Scientist: The target is a bacterial MoaD/ThiS family protein, possibly one domain of it, and the binder is an antibody Fv.

Target: MKVKVKFFATFRELFGGEAKEVELGSGSNIQDLLNLLCDSRQRRQEIFDRSGKLRPYIKILKNGRDIKFLEGVRIELEGEPIQFLGGIHAKLADGDMVAIFPPVGGG

Starting binder: VH: EVQLQESGPSLVKPSQTLSLTCSVTGDSISRKDWSWIRKFPGNKLEYMGYIFANGYTKYHPSLKSRISITRDTSKNQYYLQLNSVTTEDTATYYCASDIGEVWGAGTTVTVSS VL: DIVLTQSPATLSVTPGDSVSLSCRASQSVNNYFHWYQQKSHESPRLLIKYASTRESGIPSRFSGSGSGTDFTLSINSVETEDFGMYFCQQDHSLSVTFGGGTKLEIK

The predicted pose of the binder on its target:
């Protein structure tokens, strides 16, 4: 599948442009996209902390919506559905657009 | 204090799979990035690949078809598998933290019939 | 791949001499550039990280300078324990590469 990624503010220079088309395997999520995009030490350090978690205050939109608020994997516990927010695990589909913004004022 | 130790066979036959273990003490392997590096006869170092703290792997392109790096966080170990070895894979193999802050002692592997 | 070219291949010196080792990258690596020492029968040892920052426990006679494509490791007043191999490395790209090494040997 192919997704379009847009970079804003200082991330334009970090990722070498305003936009990039990225090819991903079927079933990939936002974390898979970020790991692929971060093919340099500098890119990885700006996106992930030392434990591999997304750094705070980075904003990521999927099709204009903040991934914090996207629905995640649904799981059942003893017959009761539990809805889980996706965050960085939100699934991608062919033709999705992802916008990535750096932290504001915090660094 | 973080320490790394390689273990595995010292002799492997051509066309076989080389399998090595890195045992890590003094930190959890899920909190850092870890690598495999090898040194050929003649003092040439080659970076082989990473396993990142989040479990993703990045391999040197020349090895991508033959290499696998995996981990077992419950044993605090990570592993190298190199398939279809030849005599050109004879080297000393090291595991190392991130940018090489800490290295294992190294293990010499000879590929010979 | 980013090619690192170390020069000279061999330096023959007398203890007490001051020396400089050169490493040139085929493209800019900013300061994602590190120096390692490897003595006979030992594992590599990180000397200088991020071009100019000495690793903890490294003697002050070692210093690193440069940025972008041209990097220098300086050893002021070589001691007998300093003989061995010296390698540069870049991790600006996560296709990490090493230089071919400089052998520092007794004259």
């Amino acid at each position: 599948m192919k997704v379009k990624v847009k970079f804003f503010a200082t991330f334009r220079e970090l990722f070498g442009g305003e936009a990039k088309e990225v090819e991903l395997g079927s079933g990939s999520n936002i974390q898979d996209l970020l790991n692929l995009l971060c093919d340099s030490r500098q890119r990885r350090q700006e996106i992930f902390d030392r434990s591999g978690k997304l750094r705070p205050y980075i904003k990521i939109l999927k099709n204009g919506r903040d991934i914090k608020f996207l629905e995640g994997v649904r799981i059942e516990l003893e017959g009761e559905p539990i809805q889980f927010l996706g965050g960085i695990h939100a699934k991608l589909a062919d033709g999705d657009m992802v916008a990535i913004f750096p932290p504001v004022g915090g660094g | 204090e973080v320490q790394l130790q390689e273990s595995g066979p010292s002799l492997v036959k051509p066309s076989q799979t080389l399998s090595l273990t890195c045992s890590v003490t003094g930190d959890s392997i899920s909190r850092k990035d870890w690598s495999w590096i090898r040194k050929f006869p003649g003092n040439k170092l080659e970076y082989m690949g990473y396993i990142f703290a989040n479990g993703y792997t990045k391999y040197h392109p020349s090895l991508k078809s033959r290499i696998s790096i995996t981990r077992d966080t419950s044993k605090n170990q990570y592993y190298l598998q190199l398939n279809s070895v030849t005599t050109e894979d004879t080297a000393t193999y090291y595991c190392a933290s991130d940018i090489g802050e800490v290295w294992g002692a190294g293990t010499t592997v000879t590929v010979s019939s | 791949d980013i090619v690192l070219t170390q020069s000279p291949a061999t330096l023959s010196v007398t203890p007490g001499d001051s020396v400089s080792l050169s490493c040139r990258a085929s493209q800019s690596v900013n300061n994602y550039f590190h120096w390692y020492q490897q003595k006979s029968h030992e594992s590599p040892r990180l000397l200088i990280k991020y071009a100019s920052t000495r690793e903890s426990g490294i003697p002050s006679r070692f210093s690193g300078s440069g940025s972008g494509t041209d990097f220098t490791l300086s050893i002021n007043s070589v001691e007998t324990e300093d003989f061995g191999m010296y390698f540069c490395q870049q991790d600006h790209s996560l296709s990490v590469t090493f230089g071919g090494g400089t052998k520092l040997e007794i004259k």

Where is the site?

Colleague: It spans helical target residues, including N35, R41 and R44, and loop residues, including D39 and F48 through G52. Numbering is sequential along each chain. All structures and binding effects here are model predictions, not laboratory measurements.

Scientist: The first round changes heavy CDR-H3, D to K at position 98. The aspartate forms a salt bridge with target R41.

Colleague: It is a far poorer predicted binder, with no reliable pose. Lysine probably turns attraction to the arginine into repulsion.

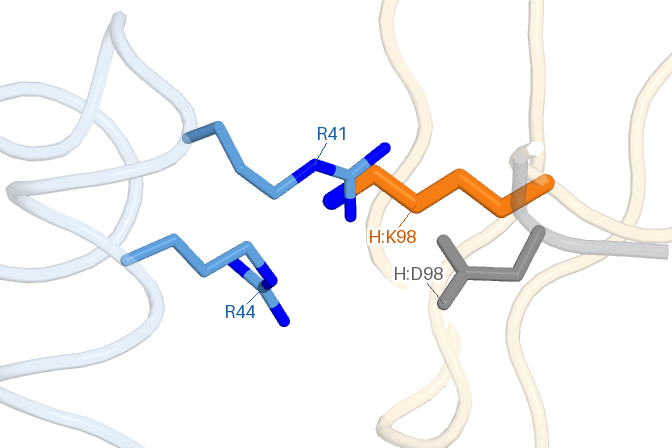
Heavy D98K on the parent's pose near target R41 and R44, with the old side chain gray, the new orange and the target blue. Each close-up shows one of several predicted models, with close polar atoms joined by dashes; the text goes by what most predictions agree on, which may be fewer bonds.

Scientist: Next come heavy Y to S at position 56 and light S to F at position 93. The tyrosine contacts target Q31, D32 and N35; the serine grazes D39 and S40.

Colleague: The pair comes out far behind in the prediction, without a dependable placement. Lost aromatic packing or added bulk could be responsible.

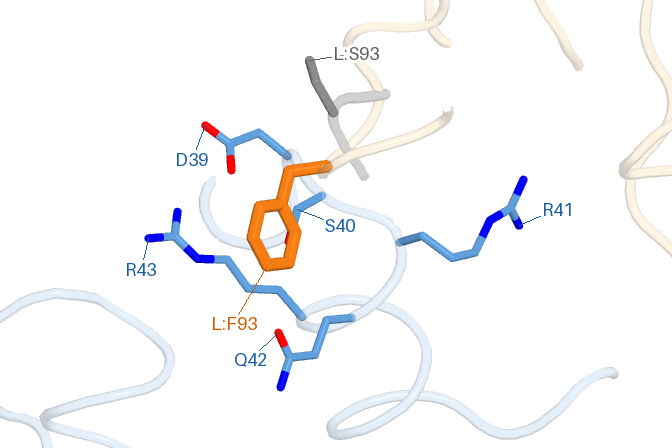
Light S93F on the parent's pose beside target D39 through R43.

Scientist: What about heavy F to L at position 52, in CDR-H2? The ring rests against target R44.

Colleague: That is far inferior by the score, and its pose is uncertain. A flat ring likely suits arginine better than branched leucine does.

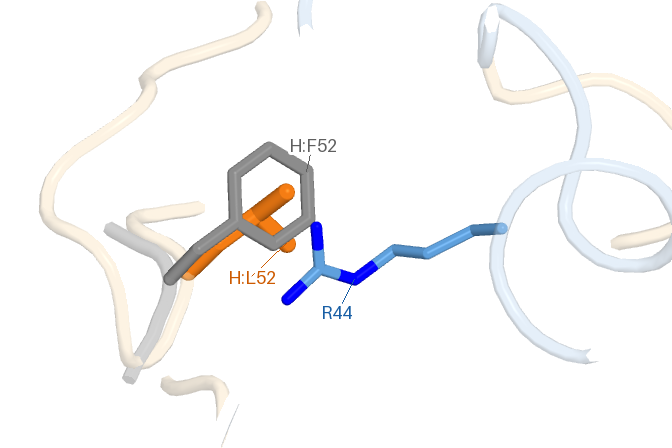
Heavy F52L with target R44.

Scientist: Now heavy K to G at position 32, in CDR-H1, with light V to S at position 96. The lysine sits near target R50; the valine has no consistent contact.

Colleague: Together they come out ahead in the prediction, and both enter the parent sequence. Heavy G32 makes a backbone hydrogen bond with R50, which also pairs with heavy D27, though heavy R31 now lies close. Light S96 still lacks steady contact. Removing lysine's repulsion may help, but neither edit is tested alone.

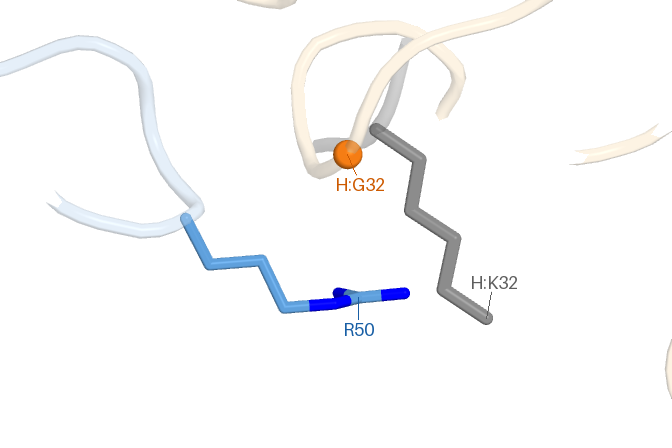
Heavy K32G with target R50.

Scientist: And heavy R to N at position 31, where the arginine neighbors positively charged target R50?

Colleague: The prediction is about level, so the parent sequence stays. Asparagine brushes R50 and S51, and heavy G32 loses its backbone bond, perhaps offsetting any relief from repulsion.

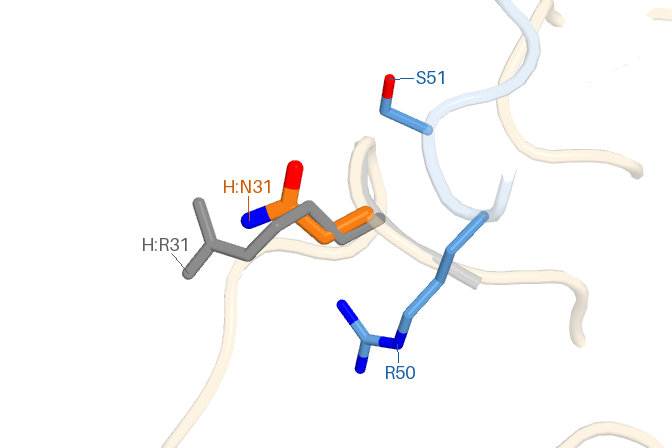
Heavy R31N with target R50 and S51.

Scientist: Take heavy G to W at position 32, whose backbone bonds to target R50.

Colleague: It is inferior by the score. Tryptophan leans on R50, but the backbone bond and heavy D27's salt bridge disappear. Bulk seems to obstruct a close approach.

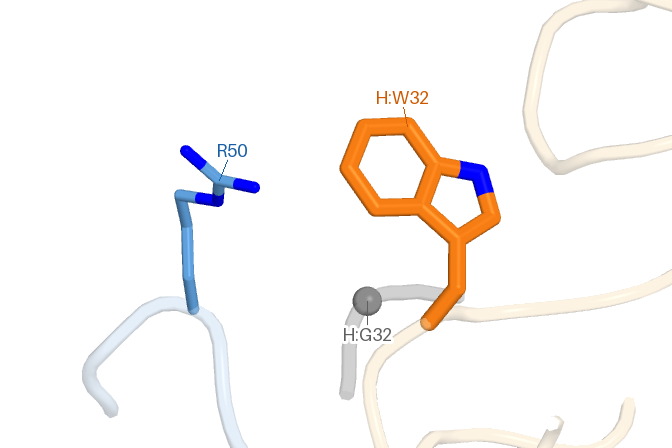
Heavy G32W with target R50.

Scientist: Then heavy N to Y at position 54, with light Y to Q at position 32. The asparagine bonds to target N35 and touches G52; the tyrosine lies against R41 and Q42.

Colleague: This makes a poorer predicted binder. Of those partners, heavy Y54 keeps only G52 and light Q32 only Q42. Either loss could matter.

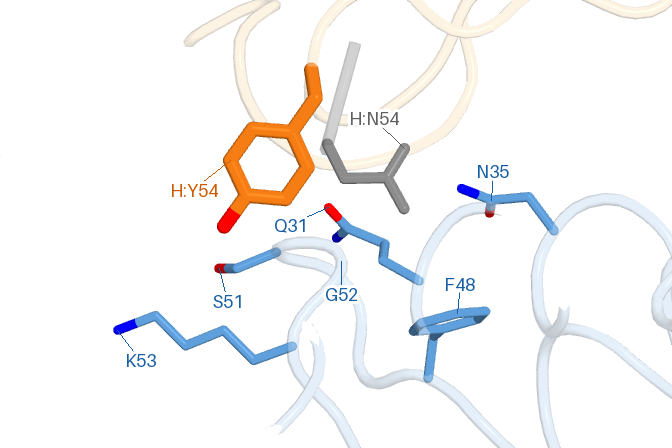
Heavy N54Y among target Q31, N35, S51 and G52.

Scientist: How about light S to I at position 93, in CDR-L3? The serine only skims target D39.

Colleague: It is superior by the score and joins the parent sequence. Isoleucine merely grazes D39 and S40, so the benefit may be indirect. Heavy F52 gains packing against F48 and G52, while heavy D98 switches from R41 to R50, which heavy D27 releases.

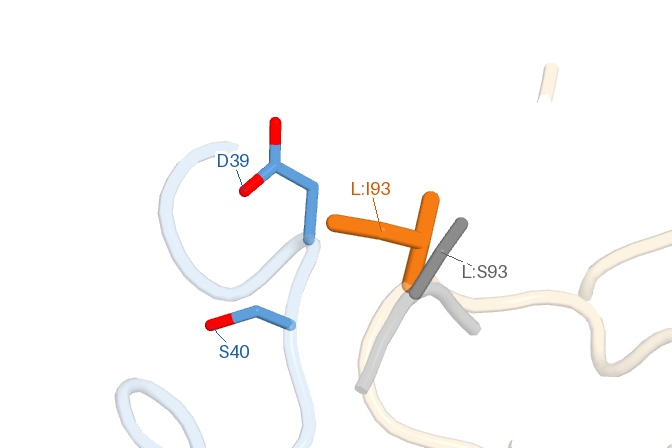
Light S93I with target D39 and S40.

Scientist: Consider heavy N to I at position 54. The asparagine bonds to target N35 and contacts Q31 and G52.

Colleague: It falls far behind in the prediction. Isoleucine retains only Q31, and light-chain contacts weaken too. Like tyrosine, it loses the N35 bond, suggesting that a small polar side chain belongs here.

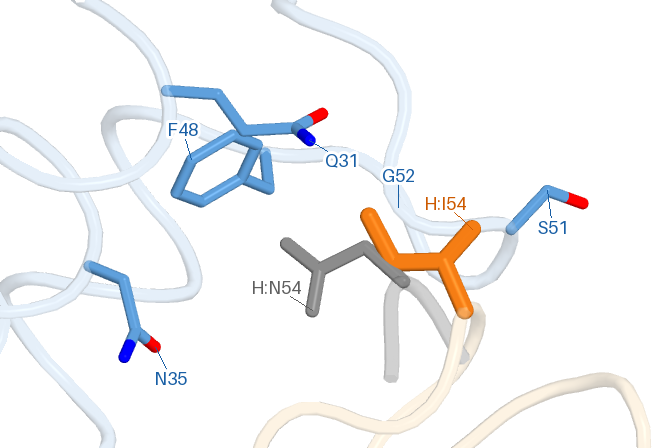
Heavy N54I among target Q31, N35 and G52.

Scientist: This round pairs heavy G to V at position 32 with light Y to H at position 32. Glycine bonds to target R50's backbone; tyrosine covers R41 and Q42 and bonds to Q45.

Colleague: The result is a much poorer predicted binder, with no trustworthy pose. Valine may crowd the backbone, or histidine may fall short of Q45.

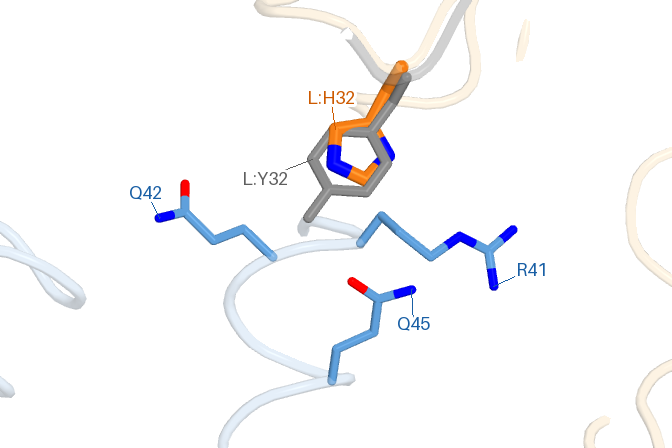
Light Y32H on the parent's pose beside target R41, Q42 and Q45.

Scientist: What of heavy D to N at position 33? The aspartate forms salt bridges with target R41 and R44.

Colleague: By the score, it is inferior. Asparagine only brushes R41, and heavy F52 loses F48 and G52. It apparently surrenders the bridges without supplying a replacement bond.

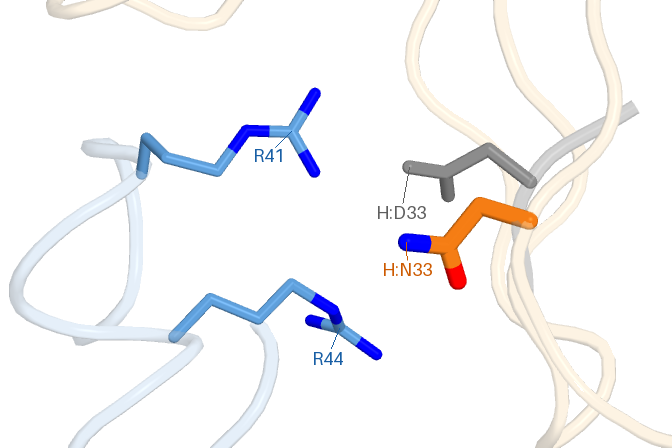
Heavy D33N with target R41 and R44.

Scientist: Next is light H to W at position 92, which shares a backbone hydrogen bond with target R41.

Colleague: That comes out far behind in the prediction. Tryptophan settles against Q42, the backbone bond goes, and heavy D33 loses R44. The larger ring probably displaces the loop.

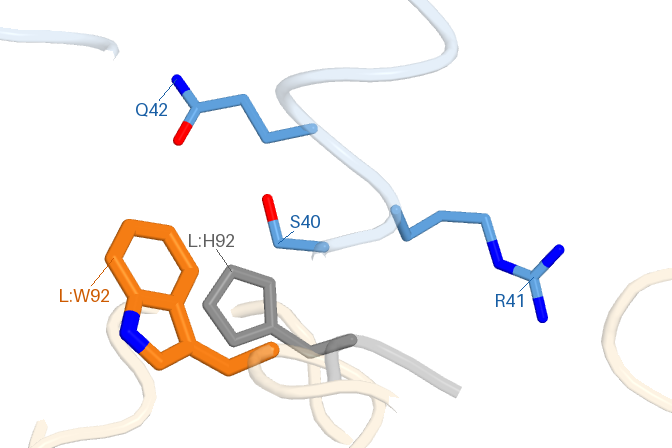
Light H92W with target S40, R41 and Q42.

Scientist: Heavy G to W at position 32 returns, now alongside light I93. Glycine still bonds to target R50's backbone.

Colleague: Here it is far inferior by the score. Side-chain packing again replaces the backbone bond, while heavy D33 loses R44 and heavy F52 loses F48 and G52. Crowding seems to spread to neighboring contacts.

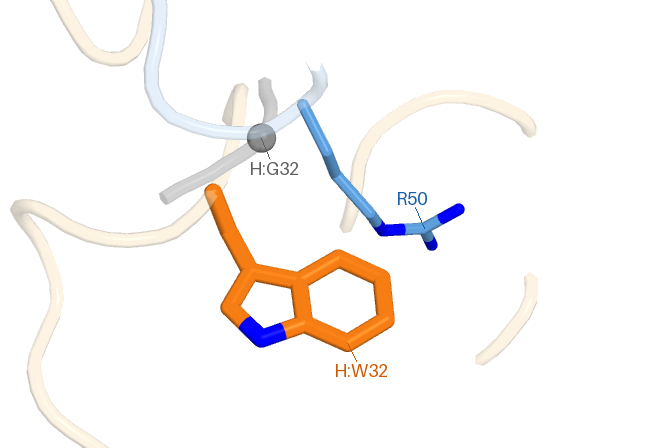
Heavy G32W beside target R50.

Scientist: And heavy D to Q at position 33, replacing the aspartate that bridges target R41 and R44?

Colleague: It is a better predicted binder and becomes the parent sequence. Glutamine hydrogen-bonds to R44, and heavy D98 returns from R50 to R41. Asparagine also restores that pairing, so glutamine's extra reach is the likelier advantage. Charge appears optional here.

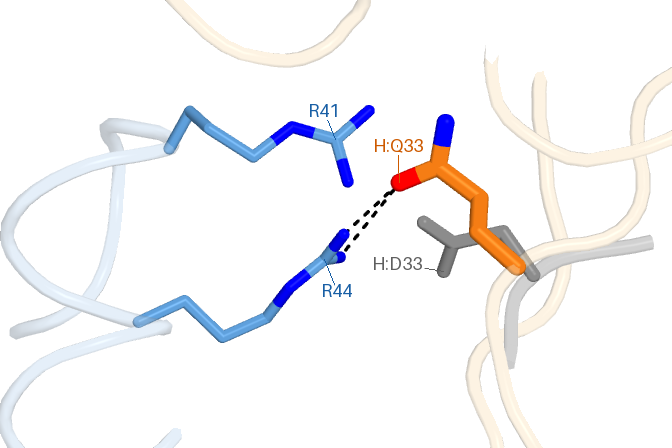
Heavy D33Q with target R41 and R44.

Scientist: Now heavy A to L at position 53, with light I to L at position 93. Alanine sits against target S51; isoleucine skims D39 and S40.

Colleague: The prediction puts the pair far behind and finds no convincing pose. Leucine may be too large beside S51, though the light edit could contribute.

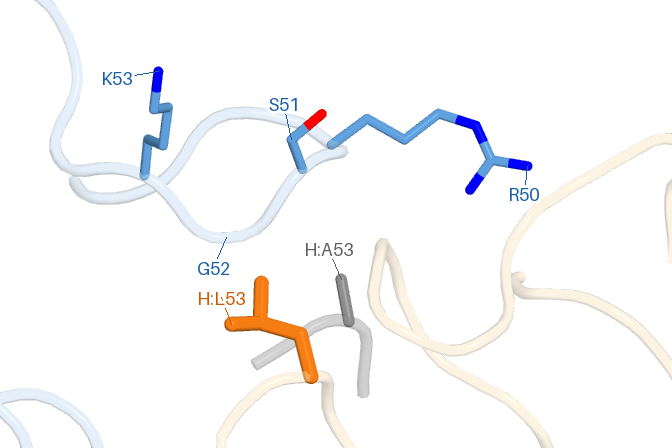
Heavy A53L beside target R50 through K53.

Scientist: What about heavy A to V at position 53 alone, against that same S51?

Colleague: It is a far poorer predicted binder. Valine keeps S51, but heavy N54 loses G52, suggesting little room beyond a methyl group.

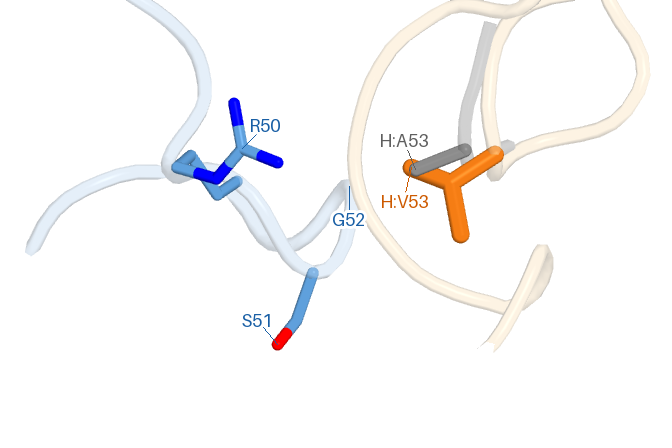
Heavy A53V with target R50, S51 and G52.

Scientist: Take heavy D to S at position 98 with light D to I at position 91. Both aspartates form salt bridges with target R41.

Colleague: The combination is far inferior by the score. Neither replacement holds a steady contact, and the pose shifts. R41 probably needs an acidic partner, though the two losses cannot be separated.

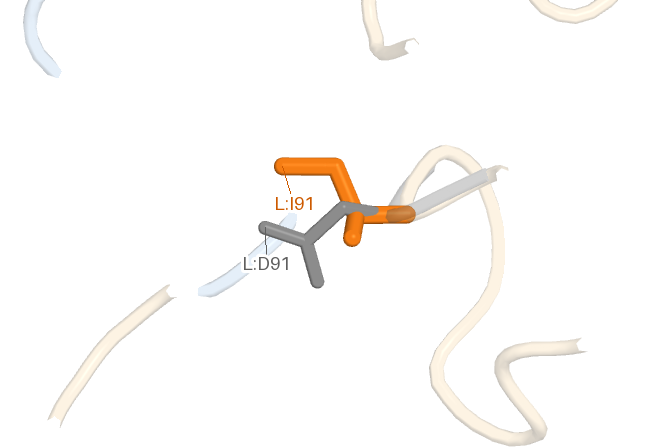
Light D91I, with the parent laid onto the variant's pose and no target residue drawn.

Scientist: Which design is best overall?

Colleague: The one carrying heavy K32G and D33Q with light S93I and V96S. It is a far better predicted binder than the start, with a confidently modelled interface.

Final binder: VH: EVQLQESGPSLVKPSQTLSLTCSVTGDSISRGQWSWIRKFPGNKLEYMGYIFANGYTKYHPSLKSRISITRDTSKNQYYLQLNSVTTEDTATYYCASDIGEVWGAGTTVTVSS VL: DIVLTQSPATLSVTPGDSVSLSCRASQSVNNYFHWYQQKSHESPRLLIKYASTRESGIPSRFSGSGSGTDFTLSINSVETEDFGMYFCQQDHILSSTFGGGTKLEIK

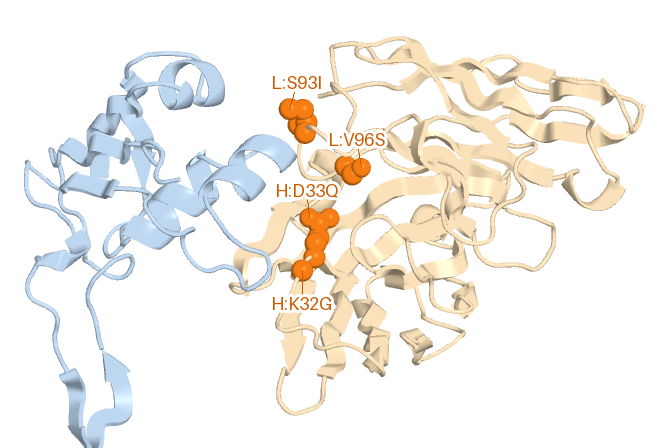
The final complex, target pale blue and binder pale orange, with changed side chains as orange spheres.

Scientist: So what does this target want?

Colleague: The predictions favor acidic heavy D98 and light D91 around target R41, with light Y32 packing alongside and light H92 and L94 making backbone bonds. Target R44 suits aromatic heavy F52 and the long, neutral heavy Q33. The R50 to G52 loop favors small residues at heavy 32 and 53, while target N35 pairs with polar heavy N54 and packs against heavy Y56. Isoleucine is favored at light 93, perhaps indirectly. Avoid positive charge at heavy 98, added bulk at heavy 32, heavy 53 or light 92, and replacements at heavy 54 that give up the N35 hydrogen bond.